A phenylalanine on one of the target's helices formed the hub of this site, with side chains from both helices of the binder gathered around its ring. The target was a GGDEF domain-containing protein from Campylobacterales, possibly a single domain of it, and the binder was a 66-residue miniprotein. Every structure and binding outcome here was predicted by computer, and none was measured.

Target sequence: MIDALQEHRLHYQETLFNAVNPYHYRFTRYHANYSVVLAYISEESGDLTACGDYLRGSDSIIYFRSNFCAIIFDSTNEEQGIKAANNVFSRVQARFFSKHFYMTVITATDEKSEFQMIHDLFDLMSYALEHNMDNLVLDSSQVI

Starting binder: SEEAKRNVREAEAEYRKVDAAVDKIDDGYGKKGQGPPPKLQKEIDEALLKTRRAAFQALDPLRKAQ

Co-folded model of the target and the binder:
Amino acid sequence: MIDALQEHRLHYQETLFNAVNPYHYRFTRYHANYSVVLAYISEESGDLTACGDYLRGSDSIIYFRSNFCAIIFDSTNEEQGIKAANNVFSRVQARFFSKHFYMTVITATDEKSEFQMIHDLFDLMSYALEHNMDNLVLDSSQVI
Amino acid sequence: SEEAKRNVREAEAEYRKVDAAVDKIDDGYGKKGQGPPPKLQKEIDEALLKTRRAAFQALDPLRKAQ
């Protein structure tokens, strides 16, 4: 639920930060872009384990709960990150036909620190939940 | 608010200062072919956690102020 996500949000952000560190190091040092996704099913019976089956070896997945995970797509600019997120989404969404499946994506930029990027990614998920924007991949260009 | 933005910048700067100091410690032990002693490693981990947490906490007021 929205309240449970908000109650543990600081912990989830810190856990994701640790996973992002090596990607952000390569971003700042070598200009190797990366994108970060949150995937959430509001029903507690949701199981996002299958998301890991569609990742490359250099990508990462972090399972916060069975129904809530983060994915890091290595070597992706914004367009590529959105496409990669949509690929995972399309491959797993049939498993959740009767459930509310949410996905948000953000790509690292020079204008935001990794702290700000992660914080904004969680704000984007909160926006998606508040506005019932399930069954699509939401990026920052769709929030005004 | 400008105060909220300054608080975020200062918290992030503190994390980066700690992280840089930790890098120097790790490099020193790496030249010896080993890692920091367990007690020092725990102190390092706690300092990074504390400053990282403070940076995320500073971002919440900034978001609400907007």
């Amino acid at each position: 639920m929205i309240d449970a996500l908000q109650e543990h949000r600081l912990h989830y952000q810190e856990t994701l930060f640790n996973a992002v560190n090596p990607y952000h190091y390569r971003f700042t040092r070598y200009h190797a872009n990366y994108s970060v996704v949150l995937a959430y099913i509001s029903e507690e019976s949701g199981d996002l384990t299958a998301c890991g089956d569609y990742l490359r070896g250099s990508d990462s997945i972090i399972y916060f709960r069975s129904n809530f995970c983060a994915i890091i797509f290595d070597s992706t600019n914004e367009e590529q990150g959105i496409k990669a997120a949509n690929n995972v989404f399309s491959r797993v969404q049939a498993r959740f036909f009767s459930k509310h499946f949410y996905m948000t994506v953000i790509t690292a930029t020079d204008e935001k620190s990794e702290f700000q990027m992660i914080h904004d990614l969680f704000d984007l998920m909160s926006y998606a939940l508040e506005h019932n924007m399930d069954n699509l991949v939401l990026d920052s260009s769709q929030v005004i | 608010s400008e105060e909220a933005k300054r608080n975020v910048r200062e918290a992030e700067a503190e994390y980066r200062k700690v992280d840089a100091a930790v890098d120097k410690i790790d490099d020193g032990y790496g030249k010896k072919g080993q890692g920091p002693p367990p007690k020092l490693q725990k102190e390092i981990d706690e300092a990074l956690l504390k400053t990282r947490r403070a940076a995320f906490q500073a971002l919440d007021p900034l978001r609400k102020a907007q």

That phenylalanine was the target's F115, which formed a hydrophobic patch with F17 and I118. Around it lay the target's acidic E14, E114 and D123, along with S113 and H119. The binder's first helix presented E12, Y15 and R16, and its second presented R52, R53, A55, F56, L59, D60 and R63. Each round was compared with the incumbent, the best design up to that point.

Round 1 made the replacements Y15V/D60L, and predicted binding was greatly reduced. The model could not place the variant reliably. The binder's Y15 had rested against target F17 and F115, and D60 had hydrogen-bonded to target H119. Valine has much less reach than tyrosine and leucine cannot make that bond, so either could have contributed.

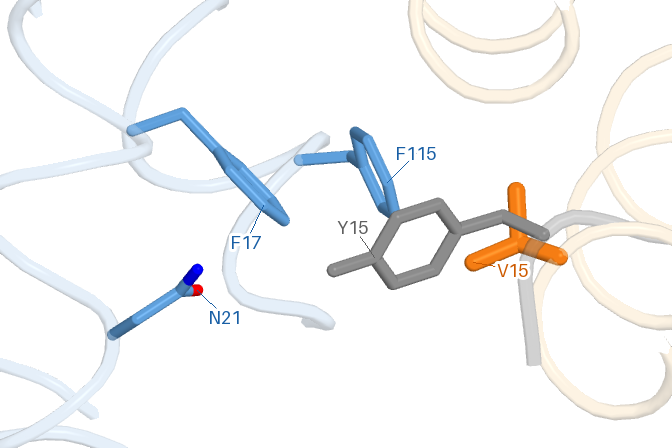
Y15V, laid onto the incumbent's pose, near target F17, N21 and F115, with the old side chain gray, the new one orange and target residues blue. Here and below, any dashes link polar atoms that lie close in one sampled model; the text counts only contacts that most of the models share.

Round 2 tried A4L/I44M/A55V, which improved predicted binding. Binder positions 4 and 44 made no lasting contact with the target before or after. Position 55 stayed against target F115, where valine offered more hydrophobic surface than alanine. That was a plausible source of the gain, though it was not tested alone. Elsewhere, the binder's R52 lost its hydrogen bond to target N18, and R63 was no longer close to the similarly charged target R9. All three replacements were carried forward in the new incumbent.

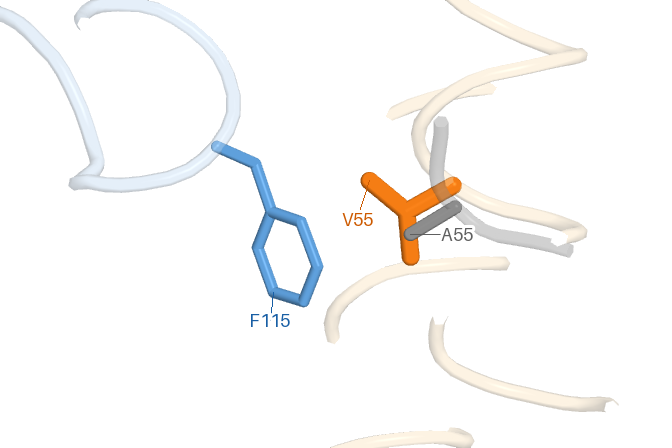
A55V beside target F115.

In round 3, V8I/E12R/R53K was expected to hurt badly, and no dependable pose emerged. The binder's V8 had only grazed target Q116, but E12 had hydrogen-bonded to S113 and leaned on F115, while R53 had lain along L10 and formed a salt bridge with E14. Arginine reversed the charge at position 12. Lysine kept the charge at 53 but lacked arginine's broad hydrogen-bonding tip.

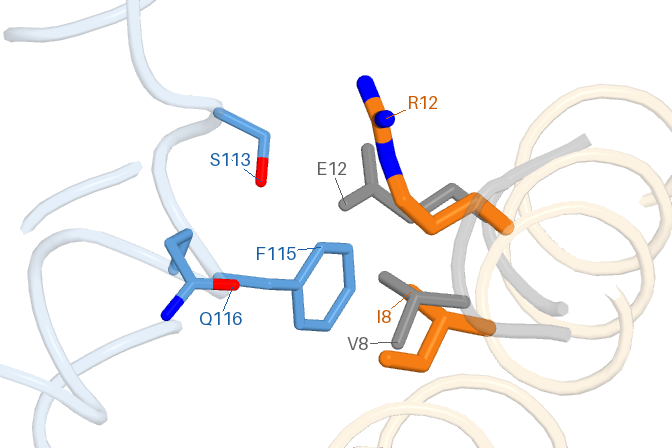
E12R and V8I with target S113, F115 and Q116.

With Q57S/L59E/R63K in round 4, predicted binding fell sharply and the binder's position became uncertain. Its Q57 had merely brushed target L10. L59, however, had nestled among target F115, Q116 and H119, where a carboxylate would probably be costly to shield from water. Shortening R63 to lysine may also have disturbed its contact with target H119 and its salt bridge to D123.

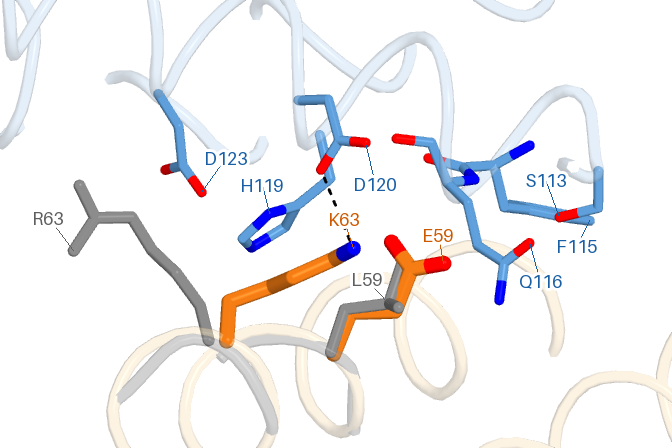
L59E and R63K among target F115, Q116, H119 and D123.

Round 5 combined Y15I/R52W/R53K, for a large reduction in predicted binding and no trustworthy pose. The binder's Y15 and R52 had both covered target F17 and F115. The new residues were hydrophobic but differently shaped: isoleucine might have left a gap, and the rigid tryptophan ring might have crowded the patch. Lysine again stood in for the R53 that had paired with target E14.

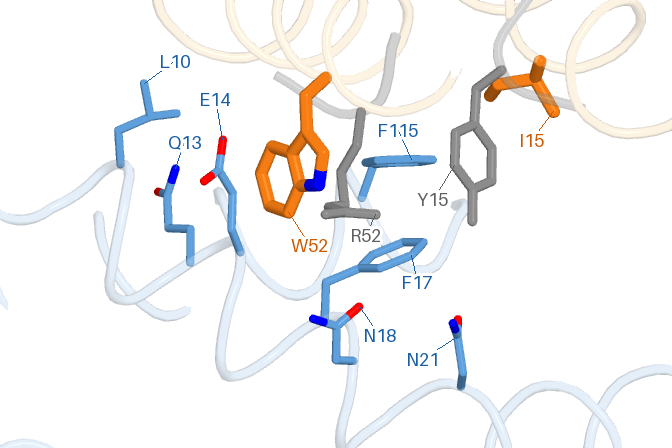
R52W and Y15I, laid onto the incumbent's pose, near target E14, F17, N18 and F115.

V55F/F56Q/L59H followed in round 6 and was expected to hurt severely. The variant found no convincing placement. The binder's F56 had been central, touching target L10, Q13, E14, F17, F115, I118 and H119, and glutamine was an unlikely substitute for that ring. V55 and L59, both against target F115, became bulkier and more polar respectively, so much of the hydrophobic core changed at once.

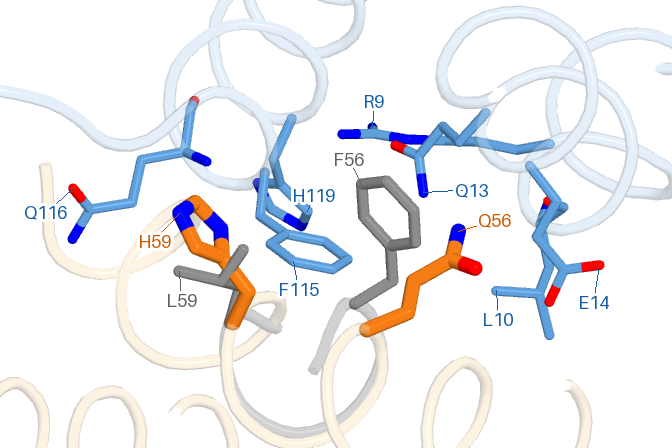
F56Q and L59H, laid onto the incumbent's pose, with target L10, Q13, E14, F115 and H119.

Round 7 introduced L49Y/F56L, and predicted binding dropped steeply, leaving the pose unresolved. The binder's L49 had made only glancing contact with target E14. Leucine kept position 56 hydrophobic, which suggested that the hollow by target F17, F115 and I118 needed the size and flat face of phenylalanine as well. An effect of the tyrosine at 49 could not be excluded.

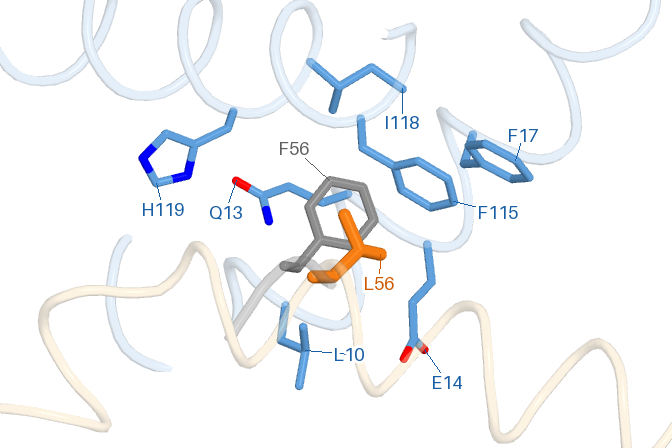
F56L surrounded by target L10, Q13, E14, F17, F115, I118 and H119.

For E12Y/D60E in round 8, predicted binding was reduced. The binder's Y12 lay against target S113 and F115 without the hydrogen bond that glutamate had made to S113. E60 only skimmed target L10 and H119, giving up D60's bond to H119, although the backbone of L59 gained one. The binder also lost the contacts of Y15 with F17 and R63 with H119, and the R16 salt bridge to E114. The new ring apparently did not compensate.

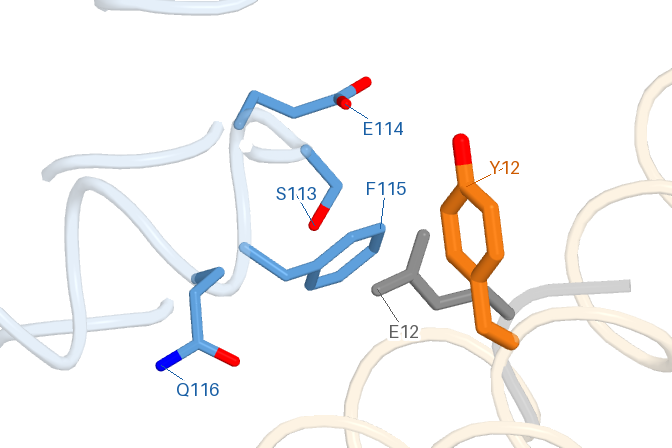
E12Y beside target S113, E114, F115 and Q116.

Round 9 tested L49N/F56N. Predicted binding was far lower, and the model could not settle on a pose. The binder's L49 had been peripheral, just reaching target E14, so position 56 was the likelier cause. A short, polar asparagine would leave much of the surface of target F17, F115 and I118 uncovered.

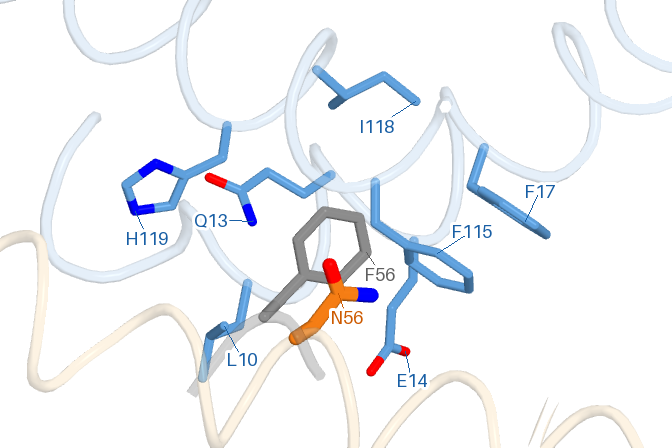
F56N facing target Q13, E14, F17, F115 and I118.

In round 10, R16F/R53T greatly reduced predicted binding. The binder's F16 scarcely reached target F115, and the salt bridge from position 16 to E114 was gone. T53 hydrogen-bonded to target E14 through side chain and backbone, in place of arginine's salt bridge and its contact with L10. The binder's R52 took over the pairing with E14 and L49 moved against it, but E12 lost contact with F115 and F56 with L10. These rearrangements seemed a poor exchange for the original charge pairs.

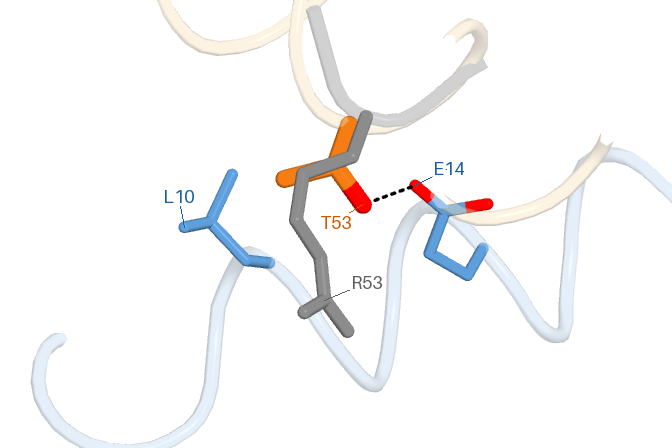
R53T with target L10 and E14.

Round 11 brought E12I/F56R, which was expected to hurt greatly and yielded no reliable complex. Isoleucine could not reproduce the hydrogen bond from the binder's E12 to target S113. Arginine at 56 put a charge where a ring had met target F17, F115 and I118, and the nearby acidic E14 apparently offered no rescue.

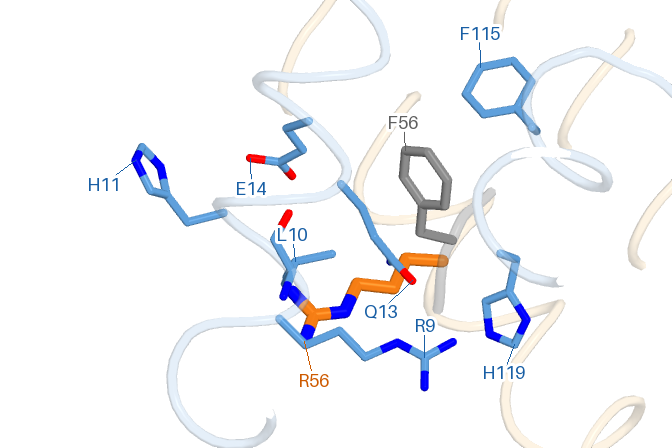
F56R, laid onto the incumbent's pose, with target R9, L10, Q13, E14, F115 and H119.

After L49F/R53V/L59E in round 12, predicted binding was much reduced and the docking was uncertain. The binder's L49 had hardly engaged target E14, whereas R53 had formed a salt bridge with it that valine could not make. Glutamate again replaced the leucine lying against target F115, Q116 and H119, consistent with a dislike of charge there, though the causes could not be separated.

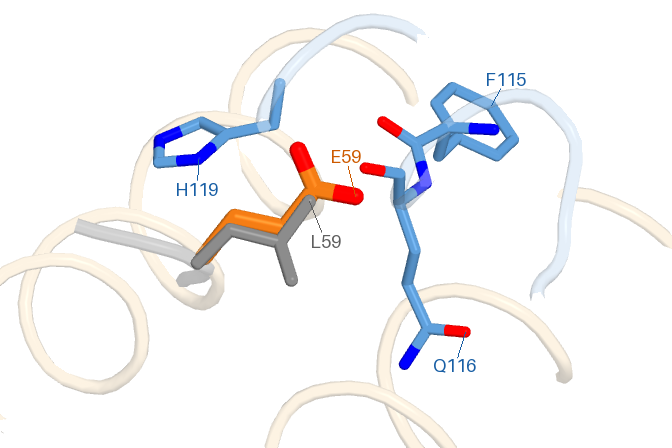
L59E, laid onto the incumbent's pose, beside target F115, Q116 and H119.

Round 13 applied E12L/F56N/R63Y, with a heavy loss of predicted binding and no credible pose. The replacements removed the binder groups that had hydrogen-bonded to target S113, filled the hollow by F17 and F115, and paired with D123. With the center and both edges altered, no single position could be blamed.

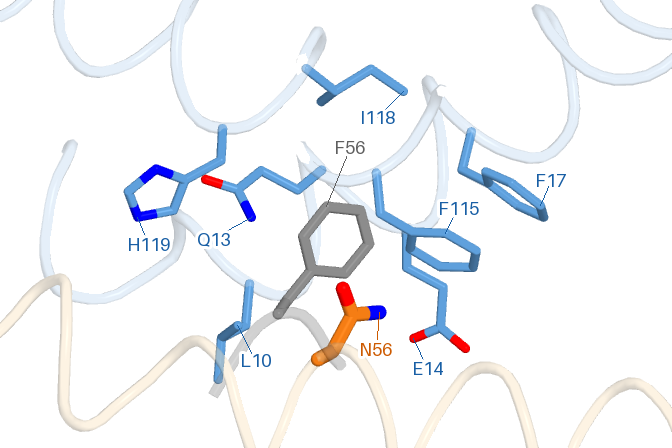
F56N with target L10, F17, F115, I118 and H119.

E12D/R16Q, in round 14, was expected to hurt substantially. The binder could not be positioned with any assurance, although both replacements were chemically mild. Aspartate kept E12's charge but may have been too short to reach target S113 while lying on F115. Glutamine stayed polar but lacked the charge with which R16 had paired with target E114.

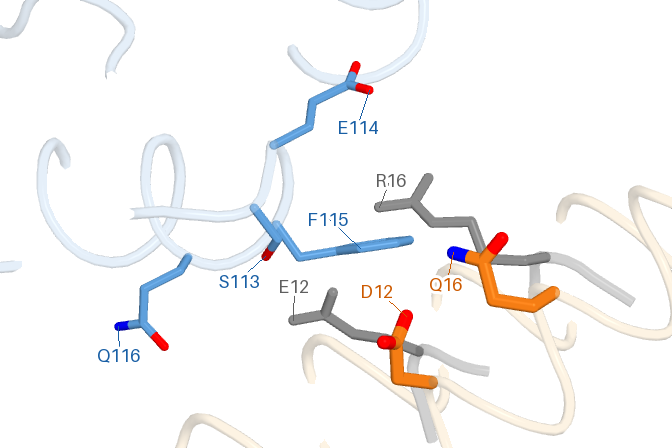
E12D and R16Q near target S113, E114, F115 and Q116.

Round 15 paired L59M/D60F, and predicted binding was reduced. The binder's M59 kept leucine's contacts with target F115, Q116 and H119. F60 traded the hydrogen bond to H119 for contact with target R9 and L10, while the binder's R53 and F56 both lost L10, and R63 lost H119. R52 regained its bond to target N18. The added ring may have displaced its neighbors more than it enlarged the interface.

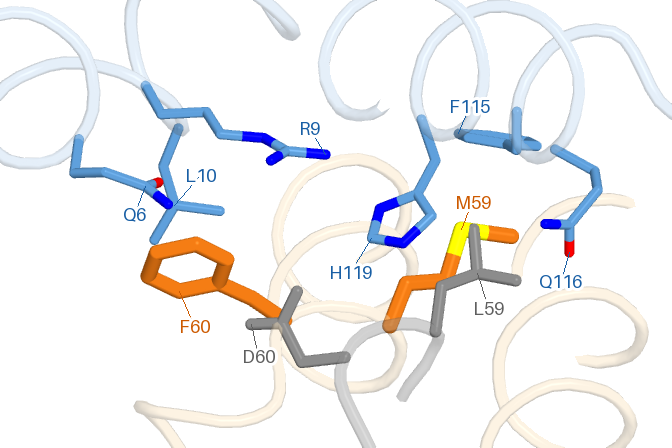
L59M and D60F with target R9, L10, F115, Q116 and H119.

In round 16, Y15R/R53V cut predicted binding sharply, and no pose could be trusted. The binder's aromatic cover for target F17 and F115 became a flexible, charged chain, while valine removed the charge that had faced target E14. Each new residue seemed poorly matched to the surface opposite it.

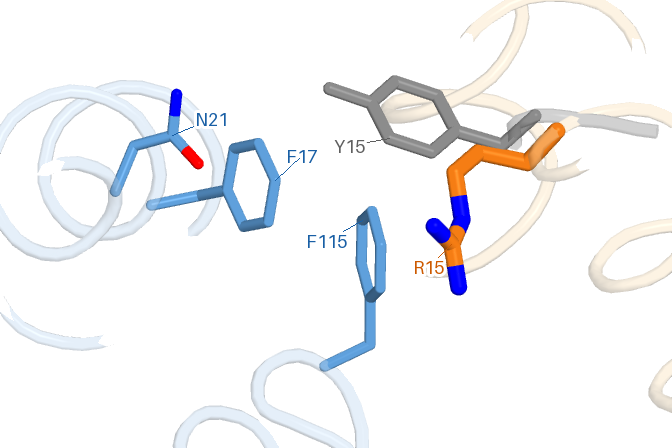
Y15R near target F17, N21 and F115.

Round 17 made R52I/P61A, and predicted binding was improved. The binder's I52 touched target F17 and F115 as arginine had, but without bringing a charge to those rings. Position 61 had no persistent target contact either way, though alanine generally suits a helix better than proline. Either could have supplied the gain. It came even though the binder's R53 and F56 lost target L10, D60 lost its bond to H119, and R63 again approached the positive R9. Both replacements were kept, making this the incumbent.

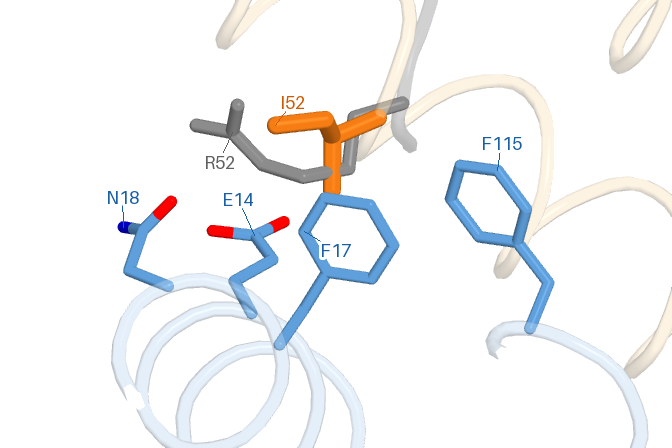
R52I with target E14, F17, N18 and F115.

With R16P/R53G/R63I in round 18, predicted binding was reduced. The binder's salt bridges to target E114, E14 and D123 all disappeared. P16 had no stable contact, G53 only grazed target L10 and E14, and I63 kept H119 while removing the like-charge encounter with R9. The binder's L49 and I52 gained contact with E14, and F56 with H119. Lost charge pairs, along with proline and glycine in helices, probably explained the decline. The contacts did not explain why it was milder than in round 10.

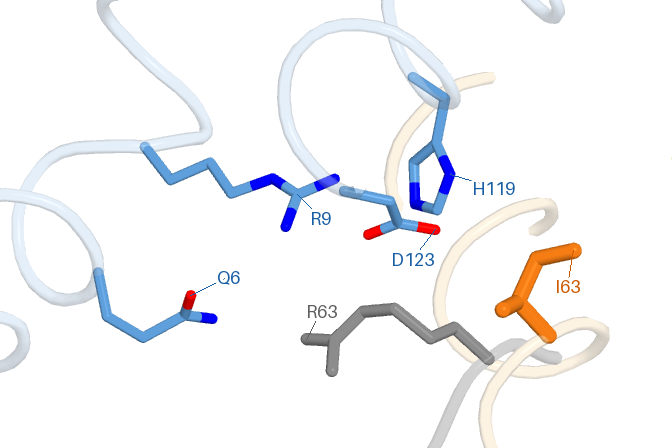
R63I with target Q6, R9, H119 and D123.

The best design overall came from round 17 and carried A4L/I44M/R52I/A55V/P61A. Its predicted binding was greatly improved over the start, and its interface was modelled with confidence.

Final binder: SEELKRNVREAEAEYRKVDAAVDKIDDGYGKKGQGPPPKLQKEMDEALLKTIRAVFQALDALRKAQ

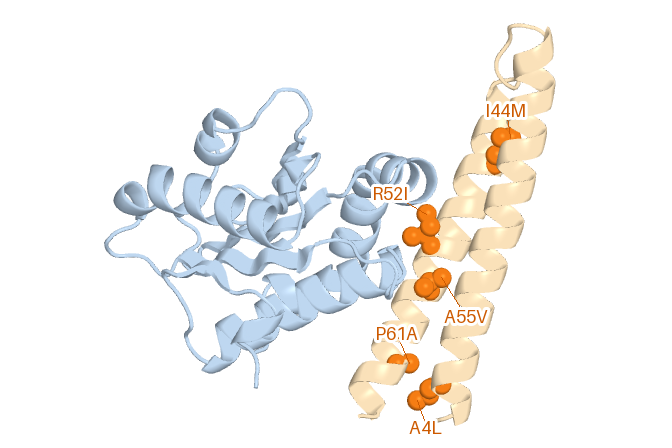
The whole final complex, with the target pale blue, the binder pale orange and the side chains that differ from the start as orange spheres.

The predictions favored a closely fitted hydrophobic cover over target F115 and F17, although no replacement was tested alone. On the binder, that meant phenylalanine at 56, tyrosine at 15, leucine at 59, and compact branched residues at 52 and 55, namely isoleucine and valine. Around this core they favored glutamate at 12 for target S113, and arginines at 16, 53 and 63 for target E114, E14 and D123. Aspartate remained the preferred residue at 60, although its bond to target H119 appeared dispensable, as did contact with L10. The changes to avoid, by these predictions, were smaller or polar residues at 56, loss of the ring at 15, charge at 59, large aromatics at 52 or 55, and replacement of the glutamate and arginines at the rim, even with residues of the same charge.